Substitutions in a nanobody designed against TCHQD

The target is glutathione S-transferase TCHQD from Arabidopsis thaliana.

Target sequence: MQLYHHPYSIDSQRVRLALEEKGIDYTSYHVNPITGKHMDPSFFRMNPNAKLPVFRNGSHIILDTIEIIEYLERIAEVSSGIEDATFNREVVEWMRKIREWESKLFTLAHIPDNRRLYVSKFLRMVVIARMAESPDLASAYHRKLREAYDTEDKLKDPGALRRSKDHLLRLLDEVETKLEGTTYLAGNEFSMADVMLIPVLARLSLLDLEEEYISSRKNLAEYWALVRRRPSYKKVIGRYFNGWRKYATLVKTWMFVRVRSLLRKY

Starting nanobody sequence: QVQLQESGGGLVQPGGSLRLSCAASGFTFSSYAMSWVRQAPGEGREWVSSISGSGGSTYYADSVKGRFTIARDNVKNTLYLLMDSLKSDDTAVYYCARDYRYSPSYDEYFDYWGQGTQVTVSS

A model of the two together, with the target as the first chain:
């Protein structure tokens, strides 16, 4: 089983947490989306939406995060011969609800404009170069270029940013209420609903927003402290939120983008 | 309120083709697996085809494999069934159904159904 992902991608973290909690072995391939590696023609043919993660088991390729998790659930049931009682309709409904929050717009709104625009210009030039190199994929690359412009337009719209924040606040209020009666999101046992939520909380921590969004909610704060002690969290997220790994990744990424831009070699 | 509305049925000769459509509203369409199920007169319901929420995975009953194509347009919130090489055995009411999961399951757990569209294959 193979996973193409990036350690700081929310959806990549979701799939990796699921793999670790189920004890499933996999081969890890890092693809940094800021460098444009996810737009390389070979990767794009396998993944025309150019989104992470990409899960592969032989000739079987799964691109959607929840679809991957449901596949992993089925594999675990077949191997054990036992259905997992913690994967039910409530879990699926929580997974869907949590996924509906637009994390990309929220994240980009907390990055300084000059850095964000520099990377955005770089990625658009990468897409344009790939369109010229691979005419058979041109319509799919053009769609990605349009998506990049649409995202930039949304970042200029205060209403879109406010709606993303208000959506997150409503989601976290629902989670806070649920956690009053249960240890984990979908009950007293850890489930795939928690796998979907933990990377959202980790993103808020990465953006230095814990006080505003997490610590202000008593049950959520206790939950956040609890889930960070899990071995799966430490391996998938905690390891990469260490100061040295975080700064090393940032420096490598900015050096790559800056050198490629200066050389005009995309 | 979840709504599913089928269209595109009709009378067609053996060997002919039809395209069925199902317009979806009242829910986030791309978040659910969708299926086509048919019911011939006096028969039970027969699963025909399923598609995952993203459209990345498609599944077909053996009786229609190679002749039918399921597709979805998540921008227009529409599910399609392209039916080629139609036979008299394909005569049925075709229903659009929503799975509560993102991927189709072996257990067909459909929580919402359309009203159906009649397909009649006769000379």
């Amino acid at each position: 089983m193979q996973l193409y992902h990036h350690p700081y991608s929310i959806d990549s973290q979701r799939v990796r947490l699921a793999l670790e909690e189920k004890g499933i072995d996999y081969t890890s391939y890092h693809v940094n989306p800021i460098t444009g590696k996810h737009m390389d023609p070979s990767f794009f043919r396998m993944n025309p939406n150019a989104k992470l993660p990409v899960f592969r088991n032989g000739s079987h390729i799964i691109l959607d995060t929840i679809e991957i998790i449901e596949y992993l659930e089925r594999i675990a049931e077949v191997s054990s011969g036992i259905e997992d009682a913690t994967f039910n309709r409530e879990v699926v409904e929580w997974m869907r609800k949590i996924r509906e929050w637009e994390s990309k717009l929220f994240t980009l709104a907390h990055i300084p404009d000059n850095r964000r625009l520099y990377v955005s210009k770089f990625l658009r030039m990468v897409v344009i170069a790939r369109m010229a190199e691979s005419p058979d994929l041109a319509s799919a690359y053009h769609r990605k270029l349009r998506e990049a412009y649409d995202t930039e337009d949304k970042l200029k719209d205060p209403g879109a940013l406010r709606r993303s924040k208000d959506h997150l606040l409503r989601l976290l209020d629902e989670v806070e209420t649920k956690l009053e009666g249960t240890t984990y999101l979908a009950g007293n046992e850890f489930s795939m609903a928690d796998v979907m939520l933990i990377p959202v909380l980790a993103r808020l921590s990465l953006l230095d927003l814990e006080e505003e969004y997490i610590s202000s909610r008593k049950n959520l704060a206790e939950y956040w402290a609890l889930v960070r002690r899990r071995p799966s969290y430490k391996k998938v997220i905690g390891r990469y939120f260490n100061g040295w790994r975080k700064y090393a990744t940032l420096v490598k990424t900015w050096m790559f983008v800056r050198v490629r831009s200066l050389l005009r070699k995309y | 309120q979840v709504q599913l509305q089928e269209s595109g049925g009709g009378l067609v000769q053996p060997g002919g083709s039809l395209r069925l459509s199902c317009a979806a509203s009242g829910f986030t369409f791309s978040s659910y697996a969708m299926s086509w199920v048919r019911q011939a007169p006096g028969e039970g319901r027969e699963w025909v085809s399923s598609i995952s929420g993203s459209g990345g995975s498609t599944y077909y009953a053996d009786s229609v494999k190679g002749r039918f194509t399921i597709a979805r347009d998540n921008v227009k919130n529409t599910l399609y069934l392209l039916m080629d090489s139609l036979k008299s055995d394909d005569t049925a009411v075709y229903y659009c159904a929503r799975d509560y999961r993102y991927s189709p399951s072996y257990d067909e757990y459909f929580d919402y159904w359309g009203q159906g569209t009649q397909v009649t294959v006769s000379s």

Every structure and binding outcome here is computed rather than measured.

The first variant combines G56S and S57Y in the binder's CDR2 loop with P104G in CDR3. The starting design has no reliable placement on the target, so the original contacts are unknown. Do these substitutions bring about stronger predicted binding? No, it stays equally poor. The placement remains uncertain, and the starting design stays the running best.

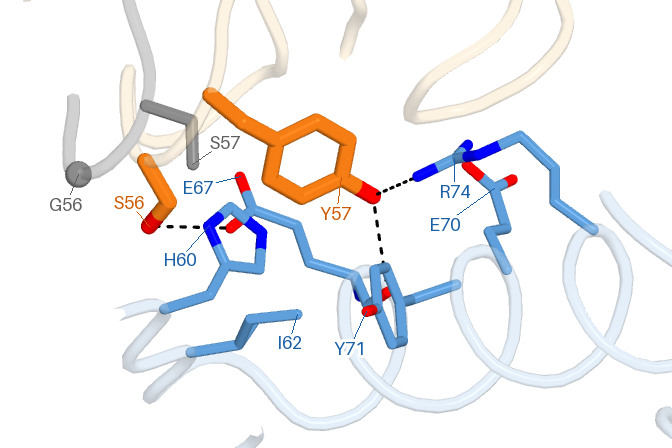
S57Y and G56S near target H60, E67 and Y71, with old side chains gray, new ones orange and target residues blue. These views use one predicted model apiece and draw its polar contacts as dashes; some don't hold up in repeat predictions, and the text doesn't count them.

Would a variant pairing Y100W with P104G, both CDR3 positions with unknown contacts, be a stronger or a weaker candidate? Far stronger, by prediction, and it becomes the running best. Binder W100 lies against target N88, R89 and V92 and makes a backbone hydrogen bond to R96, while binder G104 makes one to target R74. The broad indole may anchor the loop and glycine may relax it, but their contributions are not separated.

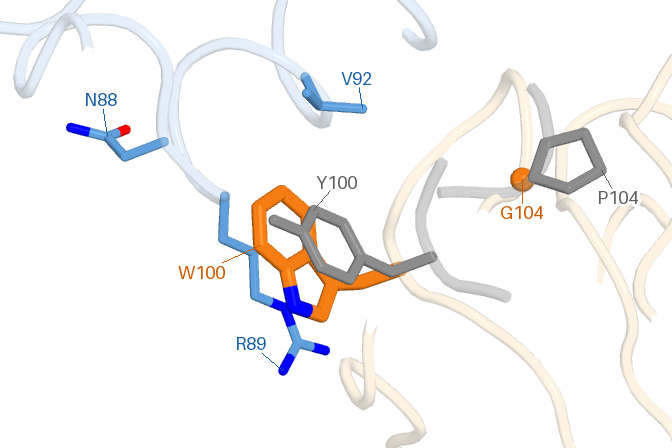
Y100W and P104G with target N88, R89 and V92.

Binder S31, in CDR1, rests against target R96 and forms a backbone hydrogen bond with it. Is S31R, together with the reversal W100Y, likely to hurt the interaction? Yes, it is predicted to hurt badly. No dependable complex emerges, and either crowding near target R96 or loss of the indole could be responsible.

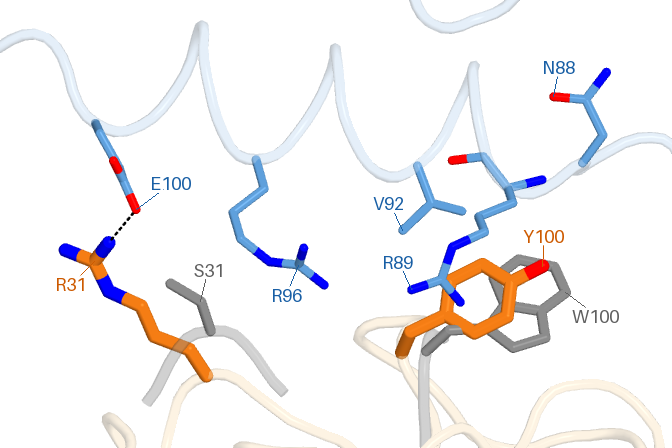
W100Y and S31R with target R89, V92, R96 and E100.

Binder Y109 only grazes target E83, whereas binder W100 covers target N88, R89 and V92. If the running best acquires W100Y and Y109W, which way does predicted binding move? Sharply downward. The binder loses its defined placement, so tryptophan at 109 apparently cannot replace tryptophan at 100.

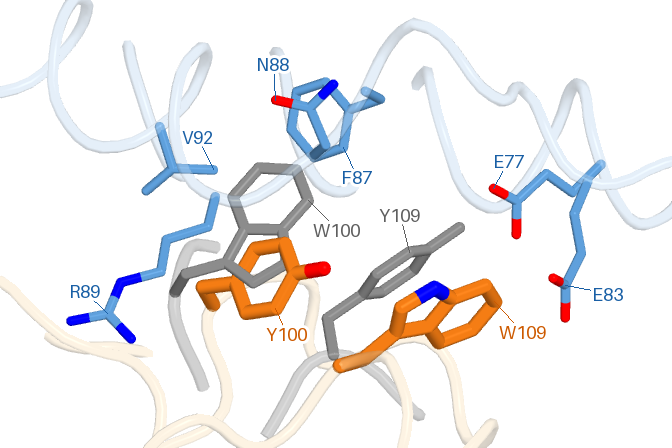
W100Y and Y109W near target E83, N88 and R89, with the old binder overlaid on the new pose.

Binder D107 and E108 have no lasting target contacts. Does combining D107K and E108P with W100Y improve complementarity? No, predicted binding is much worse. There is no trustworthy interface to inspect, but W100Y is again a suspect.

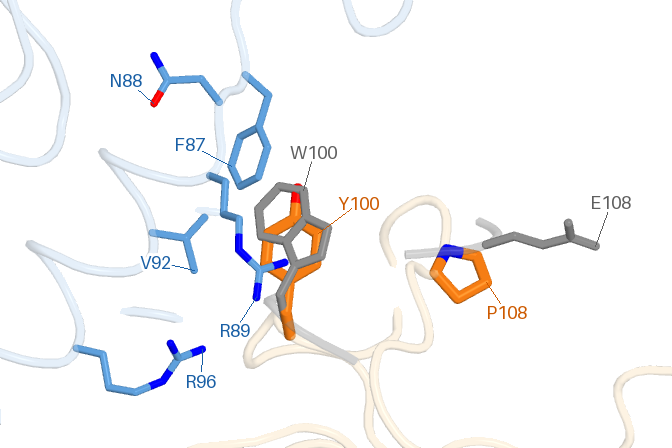
W100Y and E108P with target F87, R89, V92 and R96.

Binder Y102 touches target D64, I66 and E67, with a hydrogen bond to D64 and a backbone one to E70. Does Y102W with W100Y bring about stronger binding? No, modelled binding weakens greatly. Moving the tryptophan two places along the loop leaves the binder without a settled position.

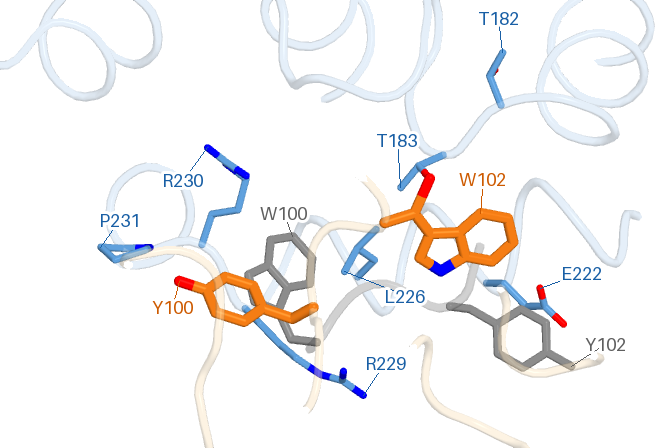
Y102W and W100Y near target E222, L226 and R230, with the old binder overlaid on the new pose.

Would D107R, at a position with no steady partner, make a stronger or a weaker candidate alongside W100Y? Much weaker, the prediction suggests, again without a reliable placement. Every W100Y variant fares this way whatever accompanies it, which points to the lost tryptophan as the common cause.

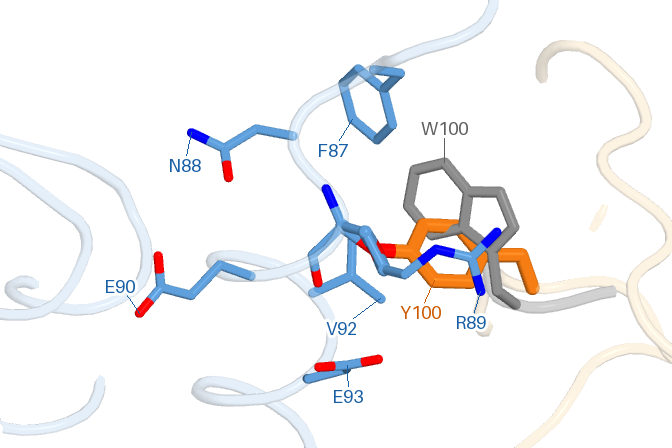
W100Y with target N88, R89, V92 and E93.

Binder G53 has no steady contact, and binder S105 just brushes target R74. Are G53S and S105Y likely to hurt the interaction? No, they are predicted to help, and both join the running best. Binder S53 hydrogen-bonds to target E67 through backbone and side chain, and binder Y105 leans on target R74. Binder Y102 also gains packing against target V92 and R96. Binder R101 loses its salt bridge to target E70 and its contact with F87, but escapes the like charge of target R74. Both the hydroxyl facing a carboxylate and the ring against an arginine plausibly contribute.

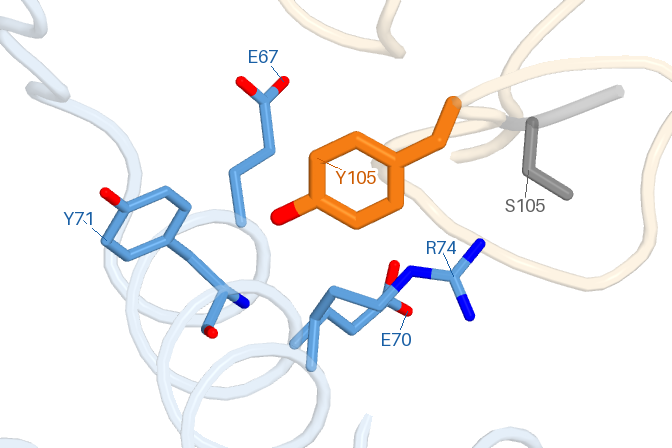
S105Y with target E67, E70, Y71 and R74.

S53G and Y105S remove those side chains from target E67 and R74, while W100F shrinks the ring against target N88, R89 and V92. With all three, which way would predicted binding move? Steeply downward, with no credible placement left. Only W100F distinguishes this variant from the previous running best, which has a defined interface, so phenylalanine appears unable to stand in for the larger indole.

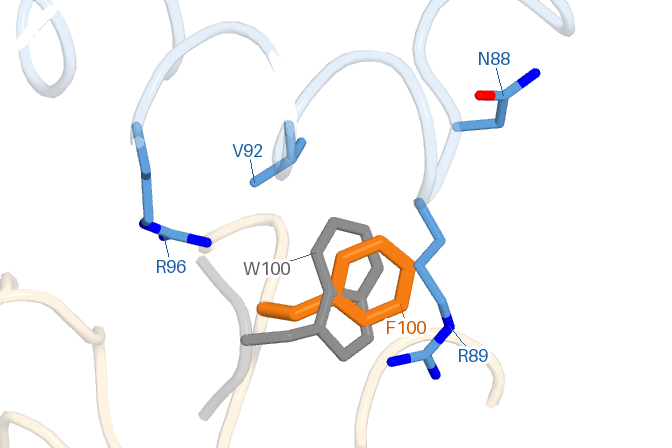
W100F with target N88, R89, V92 and R96.

Binder Y32 touches target R96, binder S54 hydrogen-bonds to target E67, and binder Y102 and S103 both bond to target E70, with the tyrosine also covering target I66, V92 and R96. Do Y32W, S54K, Y102M and S103H improve complementarity? No, computed binding worsens greatly and the placement becomes uncertain. Several interface residues change at once, so none can be singled out.

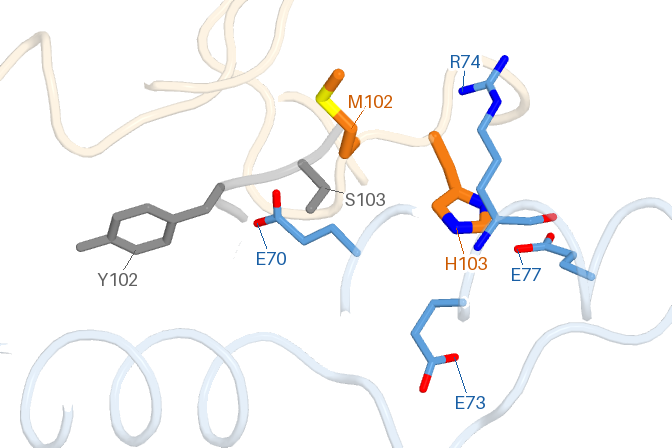
Y102M and S103H near target E70, E73 and R74, with the old binder overlaid on the new pose.

Another variant carries S35N, Y106W, D107K, E108P and Y112S. Of the old residues, only Y106 has a steady contact, a hydrogen bond to target R74. Does the set bring about stronger predicted binding? Yes, slightly, and all five are carried forward. Binder W106 spreads over target E70 and R74, and binder K107 forms salt bridges with target E77 and E83; the others still make no lasting contact. Broader packing and complementary charge may explain the gain. D107K and E108P are tolerated here with W100 present, further implicating W100Y in their earlier result.

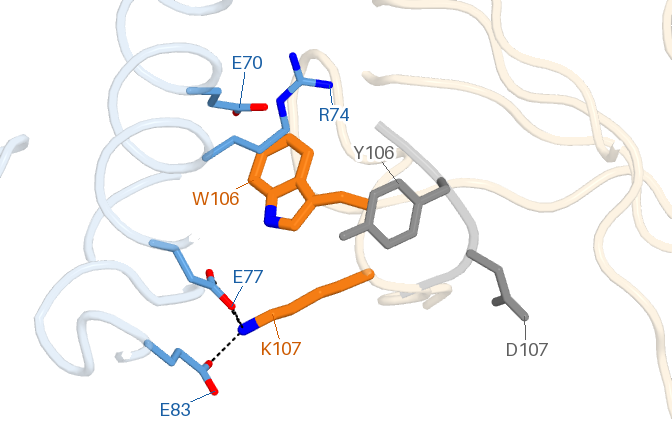
Y106W and D107K near target E70, R74, E77 and E83, with the old binder overlaid on the new pose.

Binder G104 now only skims target E70, and binder Y109 hydrogen-bonds to target E83. Would G104S with Y109D be a stronger or a weaker candidate? Stronger, by prediction, and it becomes the running best. Neither new residue holds a target contact, so the effect may come through loop shape. Binder T28 gains a hydrogen bond to target E100, and binder Y105 trades a hydrogen bond to target R74 for packing against E70 and Y71. Meanwhile binder R101 stops resting on target E70, and binder K107 loses its bridge to target E77.

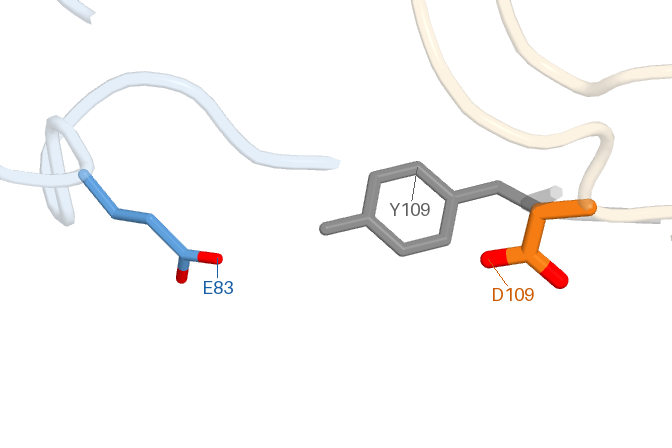
Y109D with target E83.

Binder S103 sits against target E70, hydrogen-bonding through both backbone and hydroxyl. Is S103K alone likely to hurt the interaction? Yes, the predicted loss is large. Binder K103 keeps the backbone bond but lies against target E67, giving up the side-chain bond to E70. Binder T28 also loses its bond to target E100, and binder Y105 its backbone bond to target R74, though binder R101 regains contact with target E70. A small, well-placed hydroxyl seems to suit this acidic spot better than a long, positive side chain.

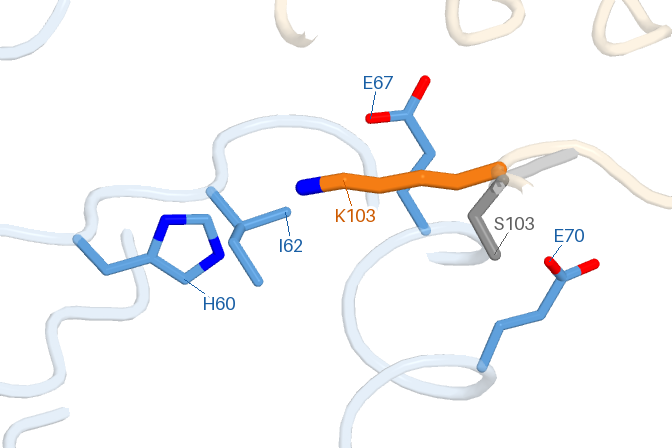
S103K with target H60, I62, E67 and E70.

Neither binder S104 nor D109 steadily touches the target. If the running best acquires S104N and D109E, which way does predicted binding move? Probably nowhere, and the running best is retained. Binder N104 finds no partner, while binder E109 forms a salt bridge with target R89 and binder T28 loses its bond to target E100. These changes may cancel, or the bridge may be worth little.

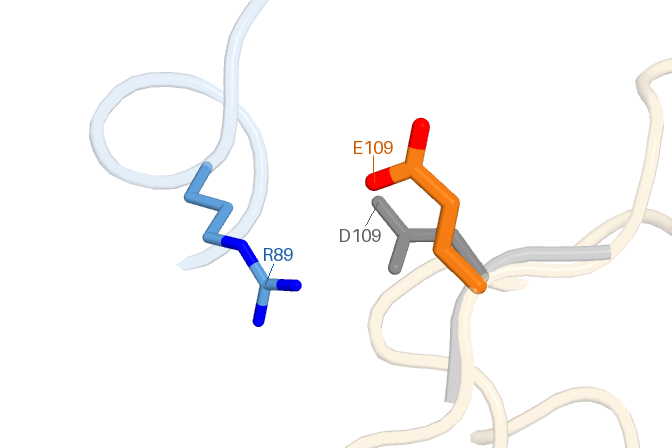
D109E with target R89.

Binder S53 hydrogen-bonds to target E67, binder S57 grazes target H60, and binder D109 has no partner. Do S53T, S57T and D109E improve complementarity? No, predicted binding worsens. Binder T53 and T57 keep the old contacts, E109 makes none, and binder Y105 gains a hydrogen bond to target H60. The contacts do not explain the decline.

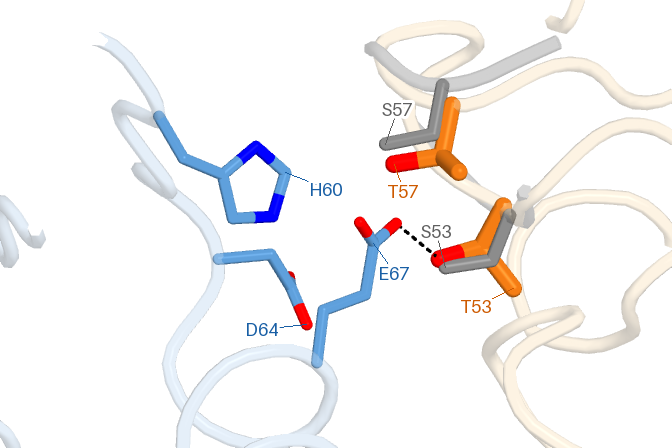
S53T and S57T with target H60, D64 and E67.

Binder S54 also bonds to target E67 through backbone and hydroxyl. Does S54T, with the same S57T and D109E, bring about stronger binding? No, predicted binding roughly matches the running best, which stays. Binder T54 preserves the bonds and adds packing against target D64 and E67. Binder E109 bridges to target R89, and binder R101 and Y105 pick up target E70 and H60, respectively. Comparison with the preceding variant suggests that an extra methyl fits more easily at 54 than at 53.

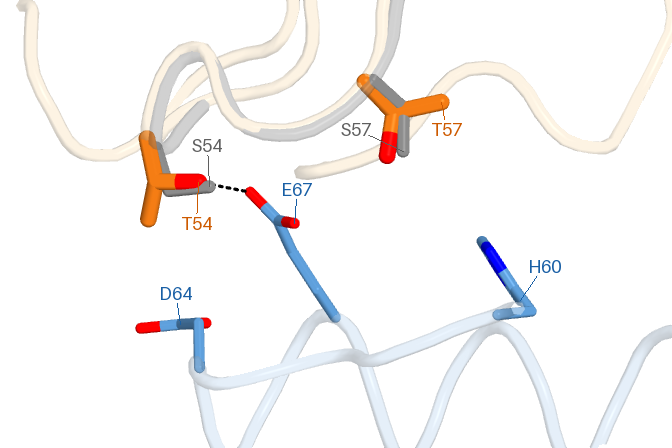
S54T and S57T with target H60, D64 and E67.

Binder S50, like D109, has no steady target contact. Would S50Y with S57T and D109E be a stronger or a weaker candidate? Far weaker, according to the prediction. Binder Y50 and E109 find no partners. Binder T57 gains a hydrogen bond to target E67, and binder R101 and Y102 add contacts, but binder S53 loses its bonds to target E67 and binder T28 its bond to target E100. Since the other two substitutions are tolerated alongside S54T, the bulky tyrosine may be displacing CDR2.

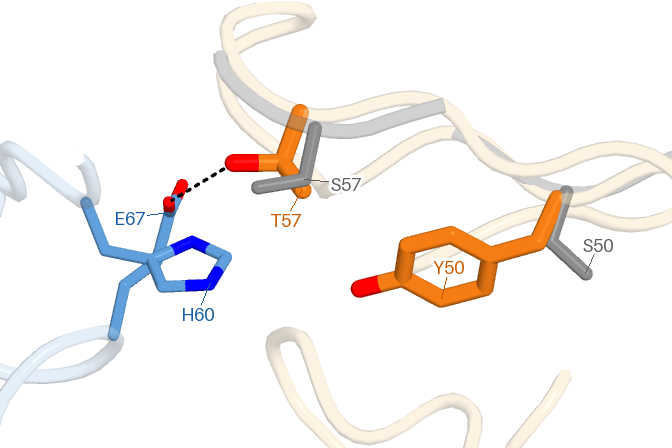
S57T and S50Y with target H60 and E67.

The overall best is the variant that introduces G104S and Y109D. It has a confidently modelled interface and is predicted to bind far better than the start, from which it differs by S35N, G53S, Y100W, P104S, S105Y, Y106W, D107K, E108P, Y109D and Y112S.

Final nanobody sequence: QVQLQESGGGLVQPGGSLRLSCAASGFTFSSYAMNWVRQAPGEGREWVSSISSSGGSTYYADSVKGRFTIARDNVKNTLYLLMDSLKSDDTAVYYCARDWRYSSYWKPDFDSWGQGTQVTVSS

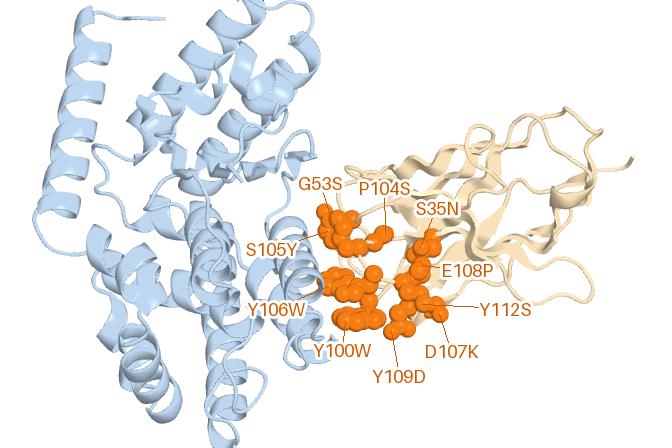
The final complex, with the target pale blue, the binder pale orange and side chains that differ from the start as orange spheres.

Against this target, the predictions favor an aromatic CDR3 laid across a largely helical surface. The best-supported preference is tryptophan at binder position 100, against target N88, R89 and V92. Binder Y102 covers target I66, V92 and R96, while binder Y105 and W106 pack around target E70 and R74, though these rings are never tested individually.

The predictions also favor small hydroxyl side chains at the target's glutamates: binder S52, S53 and S54 at target E67, binder S103 at target E70, and binder T28 at target E100. Binder S31 and Y32 complete the interface at target R96. They disfavor smaller rings at binder position 100, lysine at 103, and probably added bulk at 50 or 53. An extra salt bridge from binder position 109 brings no evident predicted gain.